A tyrosine flanked by arginines lay on the β-sheet at the centre of this site, on a bacterial HigB family toxin from a type II toxin-antitoxin system. The design set against it was a helical minibinder of 69 residues. All structures here were generated by a model, and the effects on binding were predicted from them rather than measured.

Target sequence: MRIIAKRTIREFWESHPDAESALREWYVEVAREDWSTPAELIRRYPGSSIVGSDRAVFRIRGNNYRLVVRIFYPARTVYIRFVGTHAQYNRINAEEV

Starting binder: NEEEKEEFRKILEENYDDPEKAFEEFGKMLYENGDEKKLKIFLDKIEKKGEYDSKEEAIEAMADILALQ

Here is the predicted structure of the unmutated complex.
Amino acid sequence: MRIIAKRTIREFWESHPDAESALREWYVEVAREDWSTPAELIRRYPGSSIVGSDRAVFRIRGNNYRLVVRIFYPARTVYIRFVGTHAQYNRINAEEV
Amino acid sequence: NEEEKEEFRKILEENYDDPEKAFEEFGKMLYENGDEKKLKIFLDKIEKKGEYDSKEEAIEAMADILALQ
């Protein structure tokens, strides 16, 4: 998958150093994926959630962090919309970020 | 072309307050129009840049893609 953008998660882990290893691993793994459907995403990441028609929520470093993306499957493109602590995630609407 | 310019204006109008959402809709428009070359150039550009400093910069980036041959 193409990921837009690595800078977004890098800026986050620079202020949350304990997220760095998990976010780096997520980036490298997803960059190698070739998802054409939400079912393929869930098969790879069973702990993830599909939100609406084109969004997904990943768990980063267990339950510590949440990563919300919007995916355009035809172009194999993942847009990062939110990254934050579990508490910050509880204050946003994953369908709208 | 005139159809792409009109589609672009609609994307900007509908997503004026969210330039990142405008990028997502612009990418979809290029895909739906079968413009794979412009789509690749666009996606490579926004991936490398990562973050845009203003709405005007984001609009200019999309307009530059429409101007390609």

The binder's second helix lay across the target's Arg70, Phe72, Tyr79 and Arg81, while its third ran past the target's Arg2, Ile4 and Arg7. Each mutant was compared with the parent sequence, meaning the best design up to that point.

When p.Glu7Gln+p.Glu24Ile+p.Ile46Leu was applied to the binder, predicted binding went up. In the second helix, Glu24 had formed salt bridges with the target's Arg70 and Arg81 while resting on Tyr79. Ile24 gave up the bridges and lay against Arg70 and Tyr79, whose aliphatic stem and ring may suit a nonpolar neighbour. Leu46 kept the contact with the target's Ile4, binder position 7 stayed off the interface, and the binder's Lys21 gained a hydrogen bond to the backbone of the target's Glu96. No single mutation could be credited, and all three were carried forward.

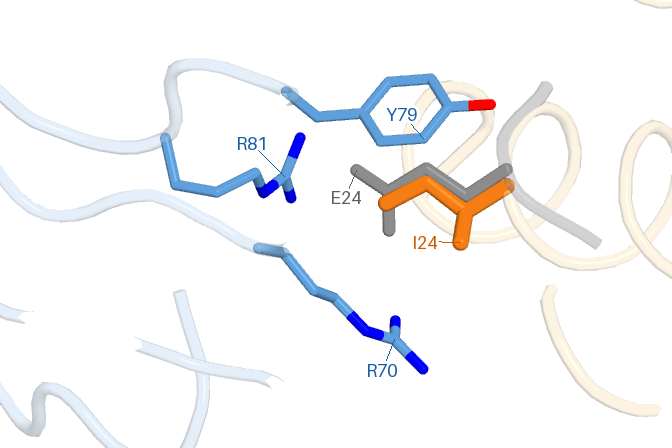
The p.Glu24Ile mutation beside the target's Arg70, Tyr79 and Arg81, with the old side chain gray, the new one orange and target residues blue. In every panel, a dashed line is a polar contact in that particular model; only those that persist from model to model count as bonds in the text.

The binder was altered by p.Glu20Asp+p.Lys40Pro+p.Lys49Arg, and its modelled grip was greatly loosened. Asp20 kept the salt bridge to the target's Arg81, and position 40 still only grazed the target's Arg2. Arg49 lost the backbone hydrogen bond that Lys49 had made to the target's Arg7. Proline may also have distorted the third helix, since it lacks the amide hydrogen a helix needs.

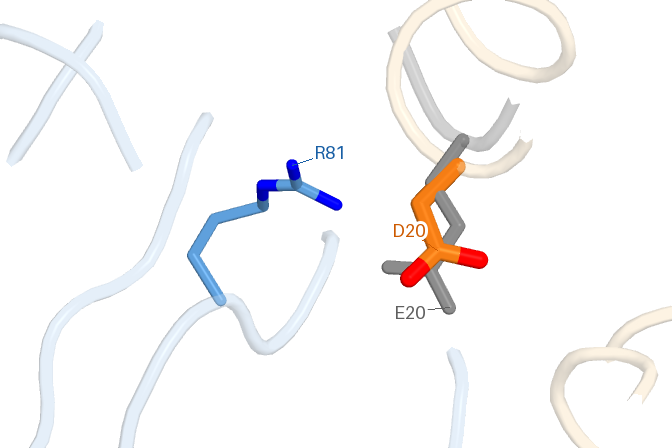
The p.Glu20Asp mutation with the target's Arg81.

The p.Ile24Phe+p.Leu46Glu mutant was, by the model's reckoning, a weaker binder than the parent sequence. Phe24 reached beyond the target's Arg70 and Tyr79 to Ile71 and Phe72, but the binder's Lys28 lost its salt bridge to the target's Asp54. Glu46 meanwhile put a charge against the target's nonpolar Ile4. Either the ring's bulk or that charge could have been responsible.

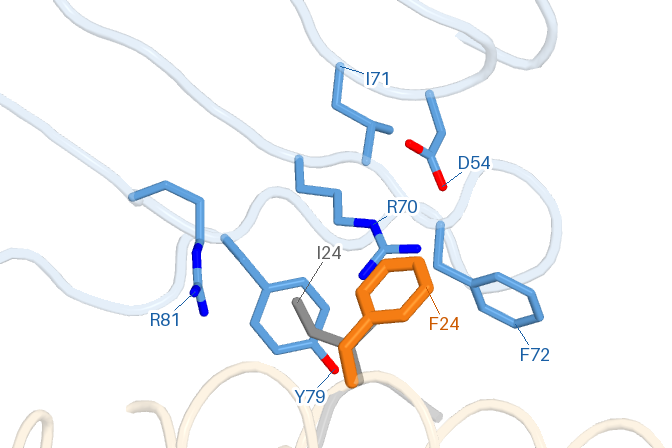
The p.Ile24Phe mutation among the target's Arg70, Ile71, Phe72 and Tyr79.

With p.Leu46Lys made, binding was likely to be poorer. Lys46 still lay against the target's Ile4, but the binder's Glu20 lost its salt bridge to the target's Arg81. This lone substitution suggested that Ile4 was better covered by a wholly nonpolar side chain than by a flexible, charged one.

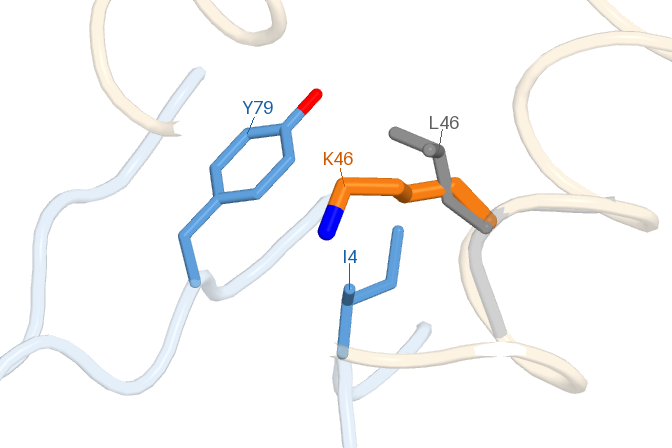
The p.Leu46Lys mutation near the target's Ile4 and Tyr79.

For the p.Ile24Lys+p.Tyr31Lys mutant, we expected much weaker binding than for the parent sequence. The model could not place this binder reliably, so its contacts were unknown. In the parent sequence, Ile24 had sat against the target's Arg70 and Tyr79, and Tyr31 against the target's Phe72 and Pro74. The lysines removed nonpolar surface and added positive charge opposite an arginine-rich face, both plausible penalties.

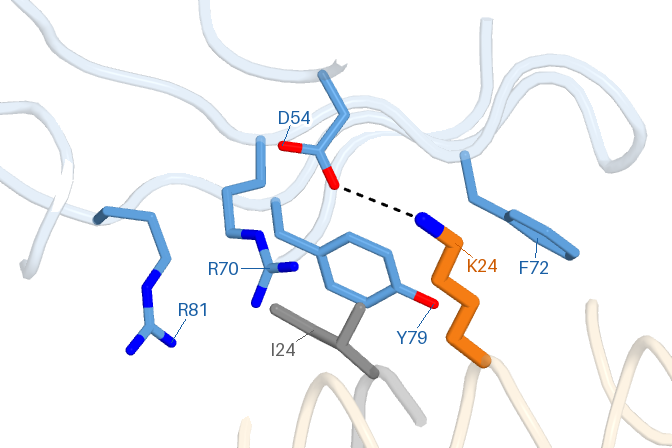
The p.Ile24Lys mutation with the target's Arg70, Phe72, Tyr79 and Arg81.

Following p.Leu43Arg+p.Glu47Leu, the binder was predicted to hold the target far less tightly, and no dependable arrangement emerged. Both third-helix residues had engaged the target's Arg2, Leu43 by packing and Glu47 by a salt bridge. Removing the acid while bringing in another arginine probably turned attraction into repulsion.

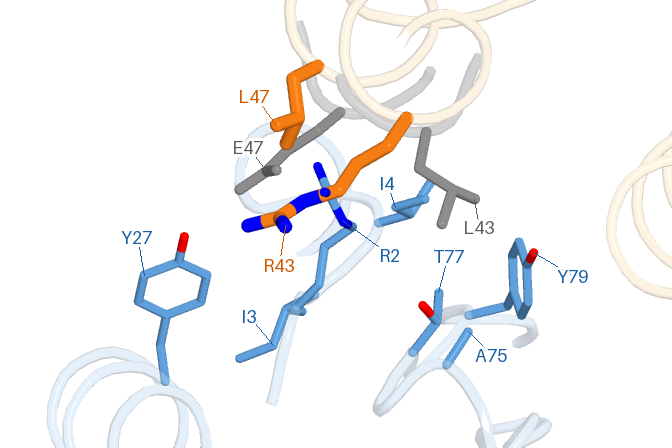
The p.Leu43Arg+p.Glu47Leu mutant laid onto the earlier design's pose, near the target's Arg2, Ile4 and Tyr79.

When p.Ile24Glu+p.Tyr31Phe was applied, computed binding went down. Glu24 recovered its salt bridges to the target's Arg70 and Arg81, and Phe31, lacking only the hydroxyl, stayed on the target's Phe72 and Pro74. However, the binder's Lys21 and Lys28 lost their links to the target's Glu96 and Asp54, respectively. The result fitted a preference for isoleucine at 24, perhaps because burying an acid costs more than its bridges repay, although the hydroxyl could also have mattered.

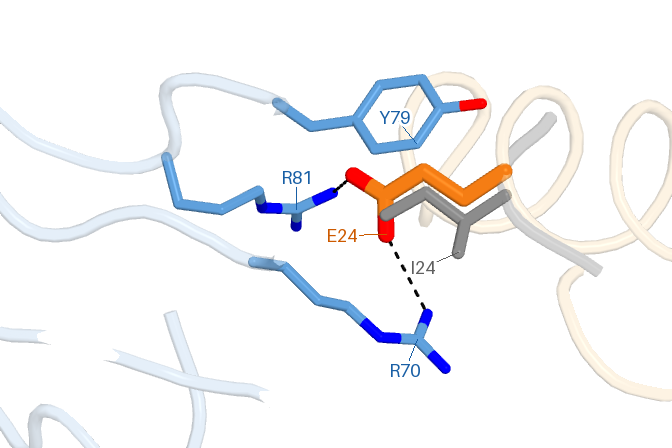
The p.Ile24Glu mutation with the target's Arg70, Tyr79 and Arg81.

The binder was altered by p.Asp44Glu, and its predicted grip stayed about as it was. The longer acid only brushed the target's Arg2, where Asp44 had made a salt bridge. The binder's Glu47 settled against that arginine, perhaps compensating, while its Lys49 lost the backbone hydrogen bond to the target's Arg7. The parent sequence was retained.

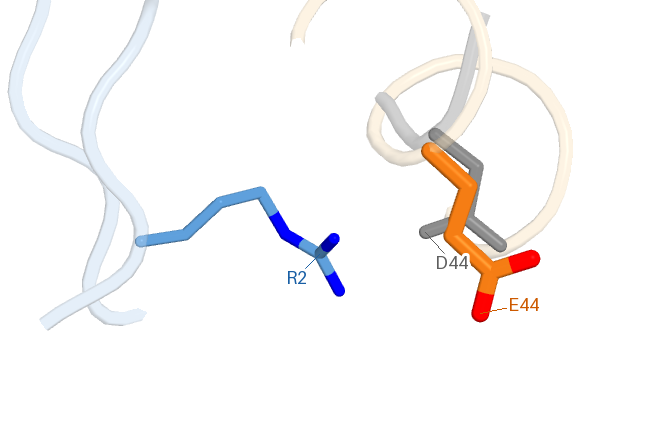
The p.Asp44Glu mutation beside the target's Arg2.

The p.Glu25Asp mutant was, in the model's estimate, a weaker binder than the parent sequence. Glu25 had reached from the second helix to form a salt bridge with the target's Arg70, whereas Asp25 made no lasting contact. Aspartate is one methylene shorter and less suited to helices, and either difference may have counted in this background.

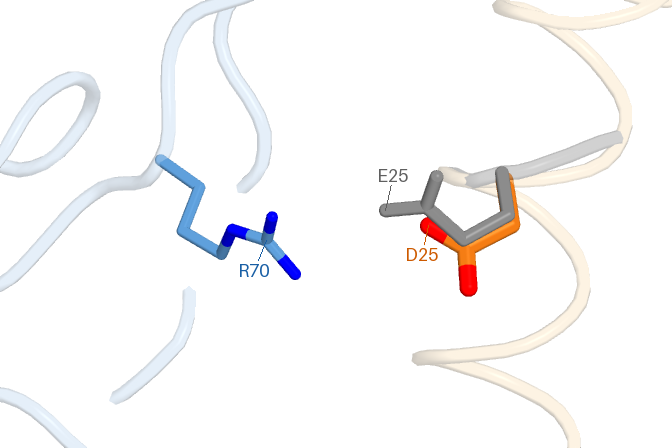
The p.Glu25Asp mutation with the target's Arg70.

With p.Leu39Gln+p.Leu43Met+p.Lys49Ser made, binding was likely to be much poorer, and the modelled placement became uncertain. Leu39 had lightly touched the target's Ala75, Leu43 had lain along its Arg2, and Lys49 had bonded through the backbone to its Arg7. The leucines may also have steadied the third helix, but the contacts could not apportion the loss.

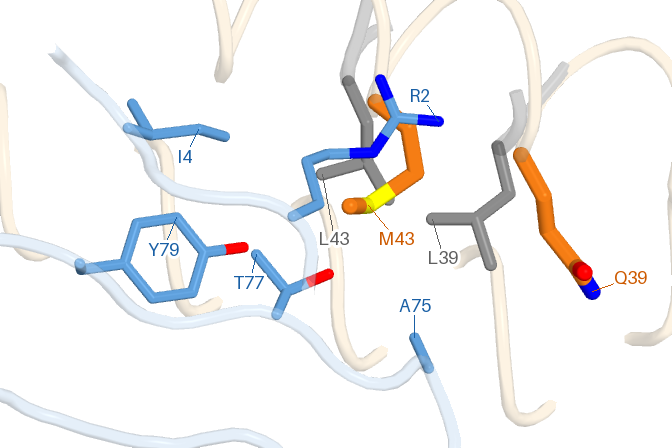
The p.Leu39Gln and p.Leu43Met mutations laid onto the earlier design's pose, near the target's Arg2, Ile4 and Ala75.

For the p.Lys49His mutant, we expected binding on par with the parent sequence, which stayed in place. His49, at the end of the third helix, preserved the backbone hydrogen bond to the target's Arg7. A main-chain interaction can survive a change of side chain, which probably explained the tolerance.

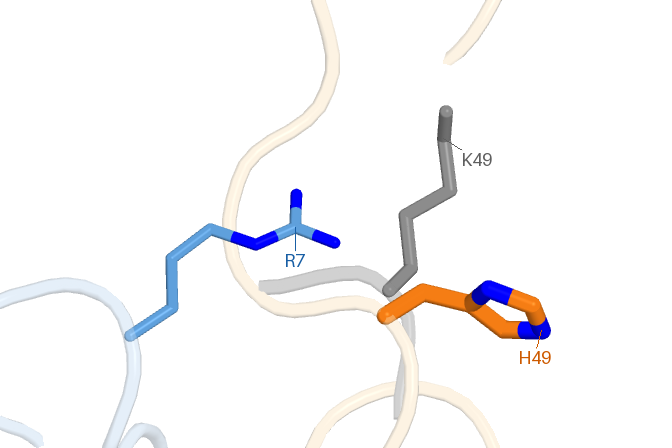
The p.Lys49His mutation beside the target's Arg7.

Following p.Ile24Met+p.Glu25His, the binder was predicted to bind much less tightly. Met24 extended its packing from the target's Arg70 and Tyr79 to Arg81, but His25 lost the salt bridge to Arg70. The binder's Lys21 and Lys28 also let go of the target's Glu96 and Asp54. Wider reach at 24 again came without an overall gain, though methionine's own share was unclear.

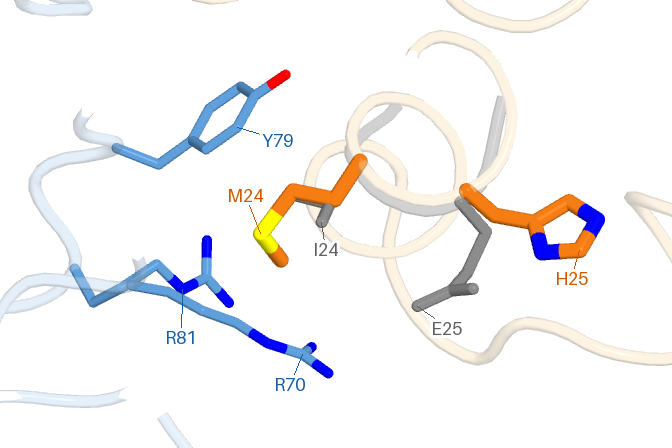
The p.Ile24Met+p.Glu25His mutations with the target's Arg70, Tyr79 and Arg81.

When p.Glu25Tyr+p.Leu43Ile+p.Asp44Glu was applied, predicted binding fell sharply, leaving no trustworthy pose. Glu44 had been tolerated alone, so suspicion fell on the other mutations. Tyr25 could not replace the salt bridge to the target's Arg70, and β-branched Ile43 may have fitted the helix, or the target's Arg2, less well than leucine.

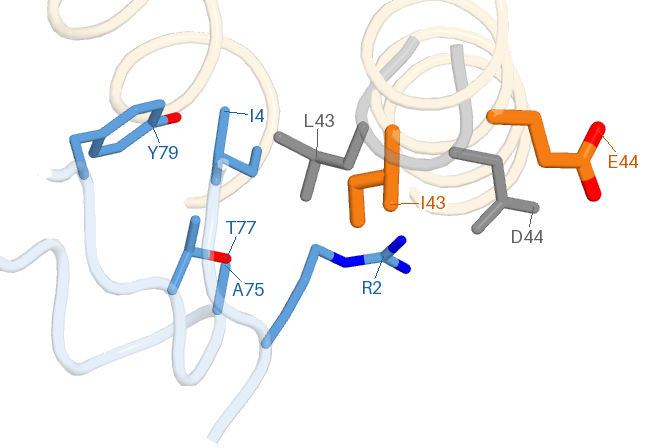
The p.Leu43Ile and p.Asp44Glu mutations laid onto the earlier design's pose, near the target's Arg2, Ile4 and Tyr79.

The binder was altered by p.Glu20Met, and its modelled grip was tightened. Glu20 had formed a salt bridge with the target's Arg81, whereas Met20 lay against both Arg81 and Tyr79. The binder's Lys21 also no longer sat close to the like charge of the target's Arg55. A long, flexible nonpolar side chain beside Ile24 probably covered the tyrosine more fully, outweighing the lost charge pair. This mutant became the parent sequence.

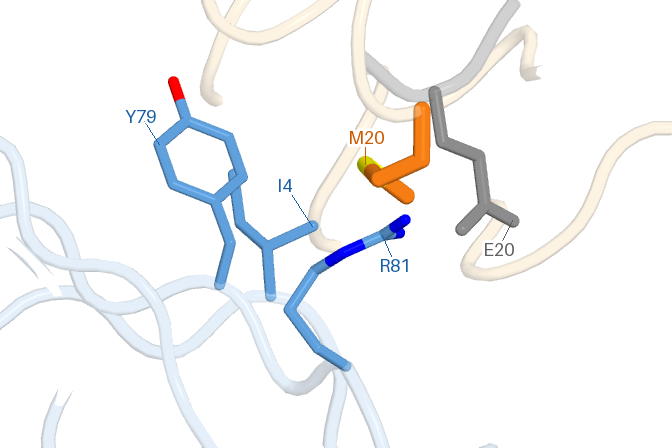
The p.Glu20Met mutation with the target's Ile4, Tyr79 and Arg81.

The p.Leu39Gly+p.Leu43Arg mutant was reckoned by the model a far weaker binder than the parent sequence, with no reliable placement. Leu43 had both packed against the target's Arg2 and made a backbone hydrogen bond to it, so Arg43 would have brought like charges together. Gly39 removed a light contact with the target's Ala75 and may have loosened the helix.

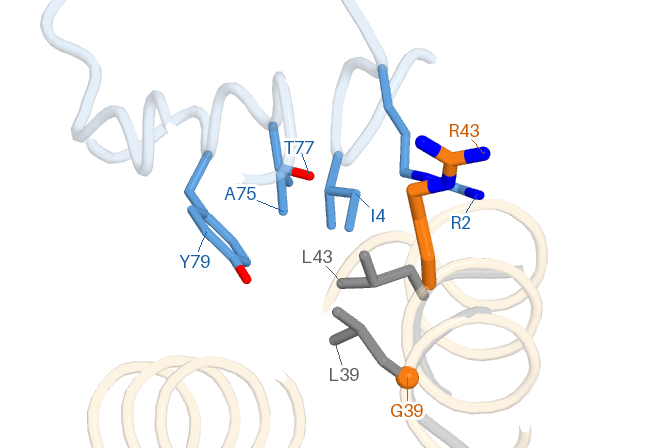
The p.Leu39Gly+p.Leu43Arg mutant laid onto the earlier design's pose, near the target's Arg2, Ile4 and Ala75.

With p.Phe23Trp+p.Tyr31Arg made, binding was likely to be far poorer, and the model again failed to settle on a complex. Phe23 had only skimmed the target's Tyr79, and a larger ring might have crowded the binder's own core. Arg31 removed the ring that had lain on the target's Phe72 and Pro74. Like Lys31 earlier, it hinted that this patch disfavored positive charge, though neither was tested alone.

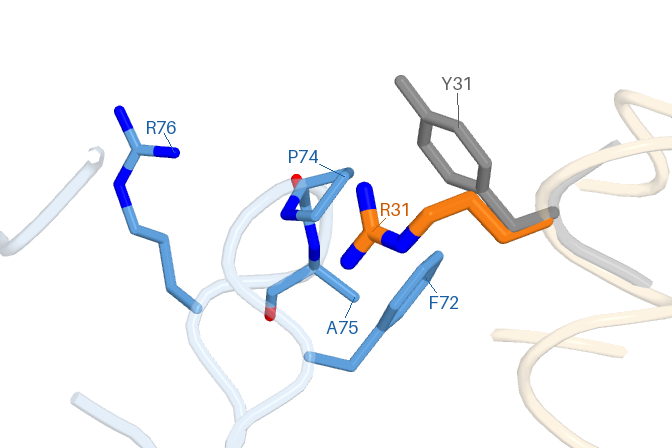
The p.Tyr31Arg mutation laid onto the earlier design's pose, beside the target's Phe72, Pro74, Ala75 and Arg76.

For the p.Lys5Ala+p.Ala61Leu mutant, we expected stronger binding than for the parent sequence. Neither position, in the first and fourth helices respectively, made lasting contact with the target before or after, so the interface offered no explanation. Alanine favors helices and leucine could have improved internal packing, but that remained conjecture. Both mutations were carried forward.

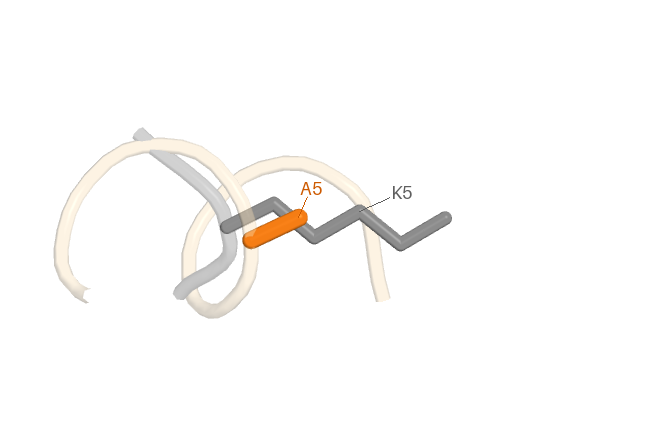
The p.Lys5Ala mutation, with no target residue near enough to be drawn.

Following p.Glu25Lys+p.Lys40Arg, the binder was predicted to bind about as tightly as the parent sequence, which was kept. Lys25 lost the salt bridge to the target's Arg70, and Arg40 remained at the fringe of the target's Arg2. Tolerance of a charge reversal suggested that this bridge was dispensable here, unless Arg40 compensated in a way the contacts did not show.

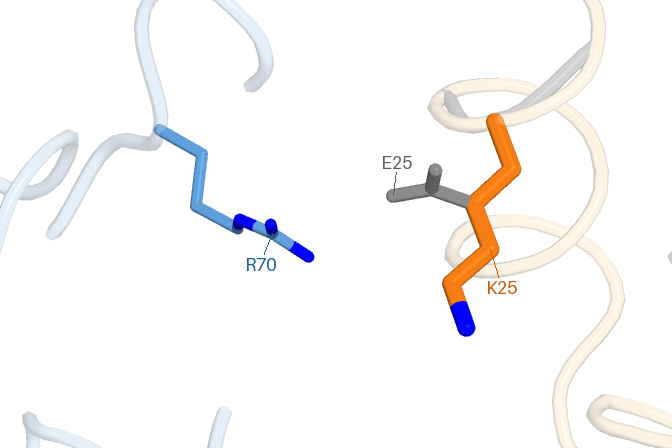
The p.Glu25Lys mutation with the target's Arg70.

When p.Lys21Tyr+p.Glu25Asp was applied, computed binding stayed roughly flat. Tyr21 kept the hydrogen bond to the backbone of the target's Glu96, added bonds to its Arg55 and the backbone of its Val97, and rested against Val97. Asp25 again lost the bridge to the target's Arg70. Tyrosine may have offset the cost seen earlier for Asp25 alone, but the parent sequence had changed since then. Neither mutation was adopted.

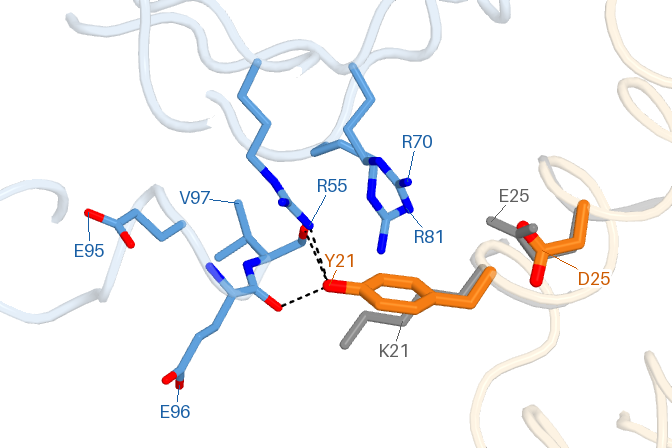
The p.Lys21Tyr+p.Glu25Asp mutations with the target's Arg55, Arg70, Glu96 and Val97.

The best design overall carried p.Lys5Ala+p.Glu7Gln+p.Glu20Met+p.Glu24Ile+p.Ile46Leu+p.Ala61Leu. Its interface was modelled with confidence, and it was predicted to bind far better than the starting binder.

Final binder: NEEEAEQFRKILEENYDDPMKAFIEFGKMLYENGDEKKLKIFLDKLEKKGEYDSKEEAIELMADILALQ

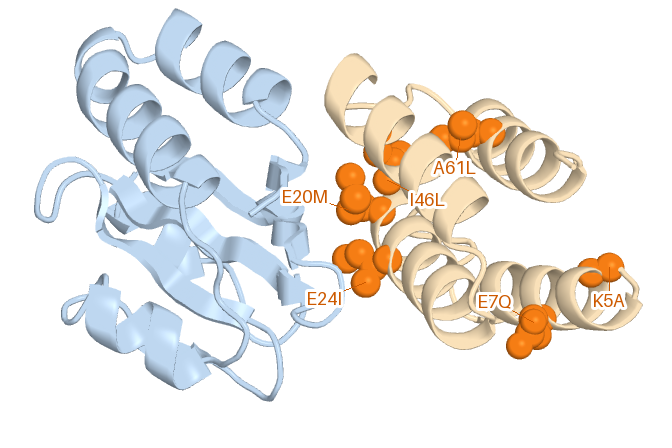
The whole final complex, with the target pale blue, the binder pale orange and side chains that differ from the start as orange spheres.

The predictions favored a nonpolar centre with a polar rim. The target's Tyr79 and adjoining arginines were best met by methionine at binder position 20 and, on less direct evidence, isoleucine at 24. Leucine at 46 suited the target's Ile4, and tyrosine at 31 suited its Phe72 and Pro74. Leucine at 43, against the target's Arg2, also appeared worth preserving, since every mutant that replaced it fared far worse, though always alongside other mutations.

Around that centre, the favored design paired the binder's Asp18 with the target's Arg81, Glu25 with Arg70, Lys28 with Asp54, and Asp44 and Glu47 with Arg2. Hydrogen bonds joined binder positions 21 and 49 to the target's Glu96 and Arg7. Positions 44 and 49, and in some backgrounds 25, allowed latitude. The predictions argued against charge at 46 and, more tentatively, against positive residues at 24, 31 or 43 and proline or glycine in the third helix. They gave no reason to prize a salt bridge near Tyr79 over close nonpolar packing.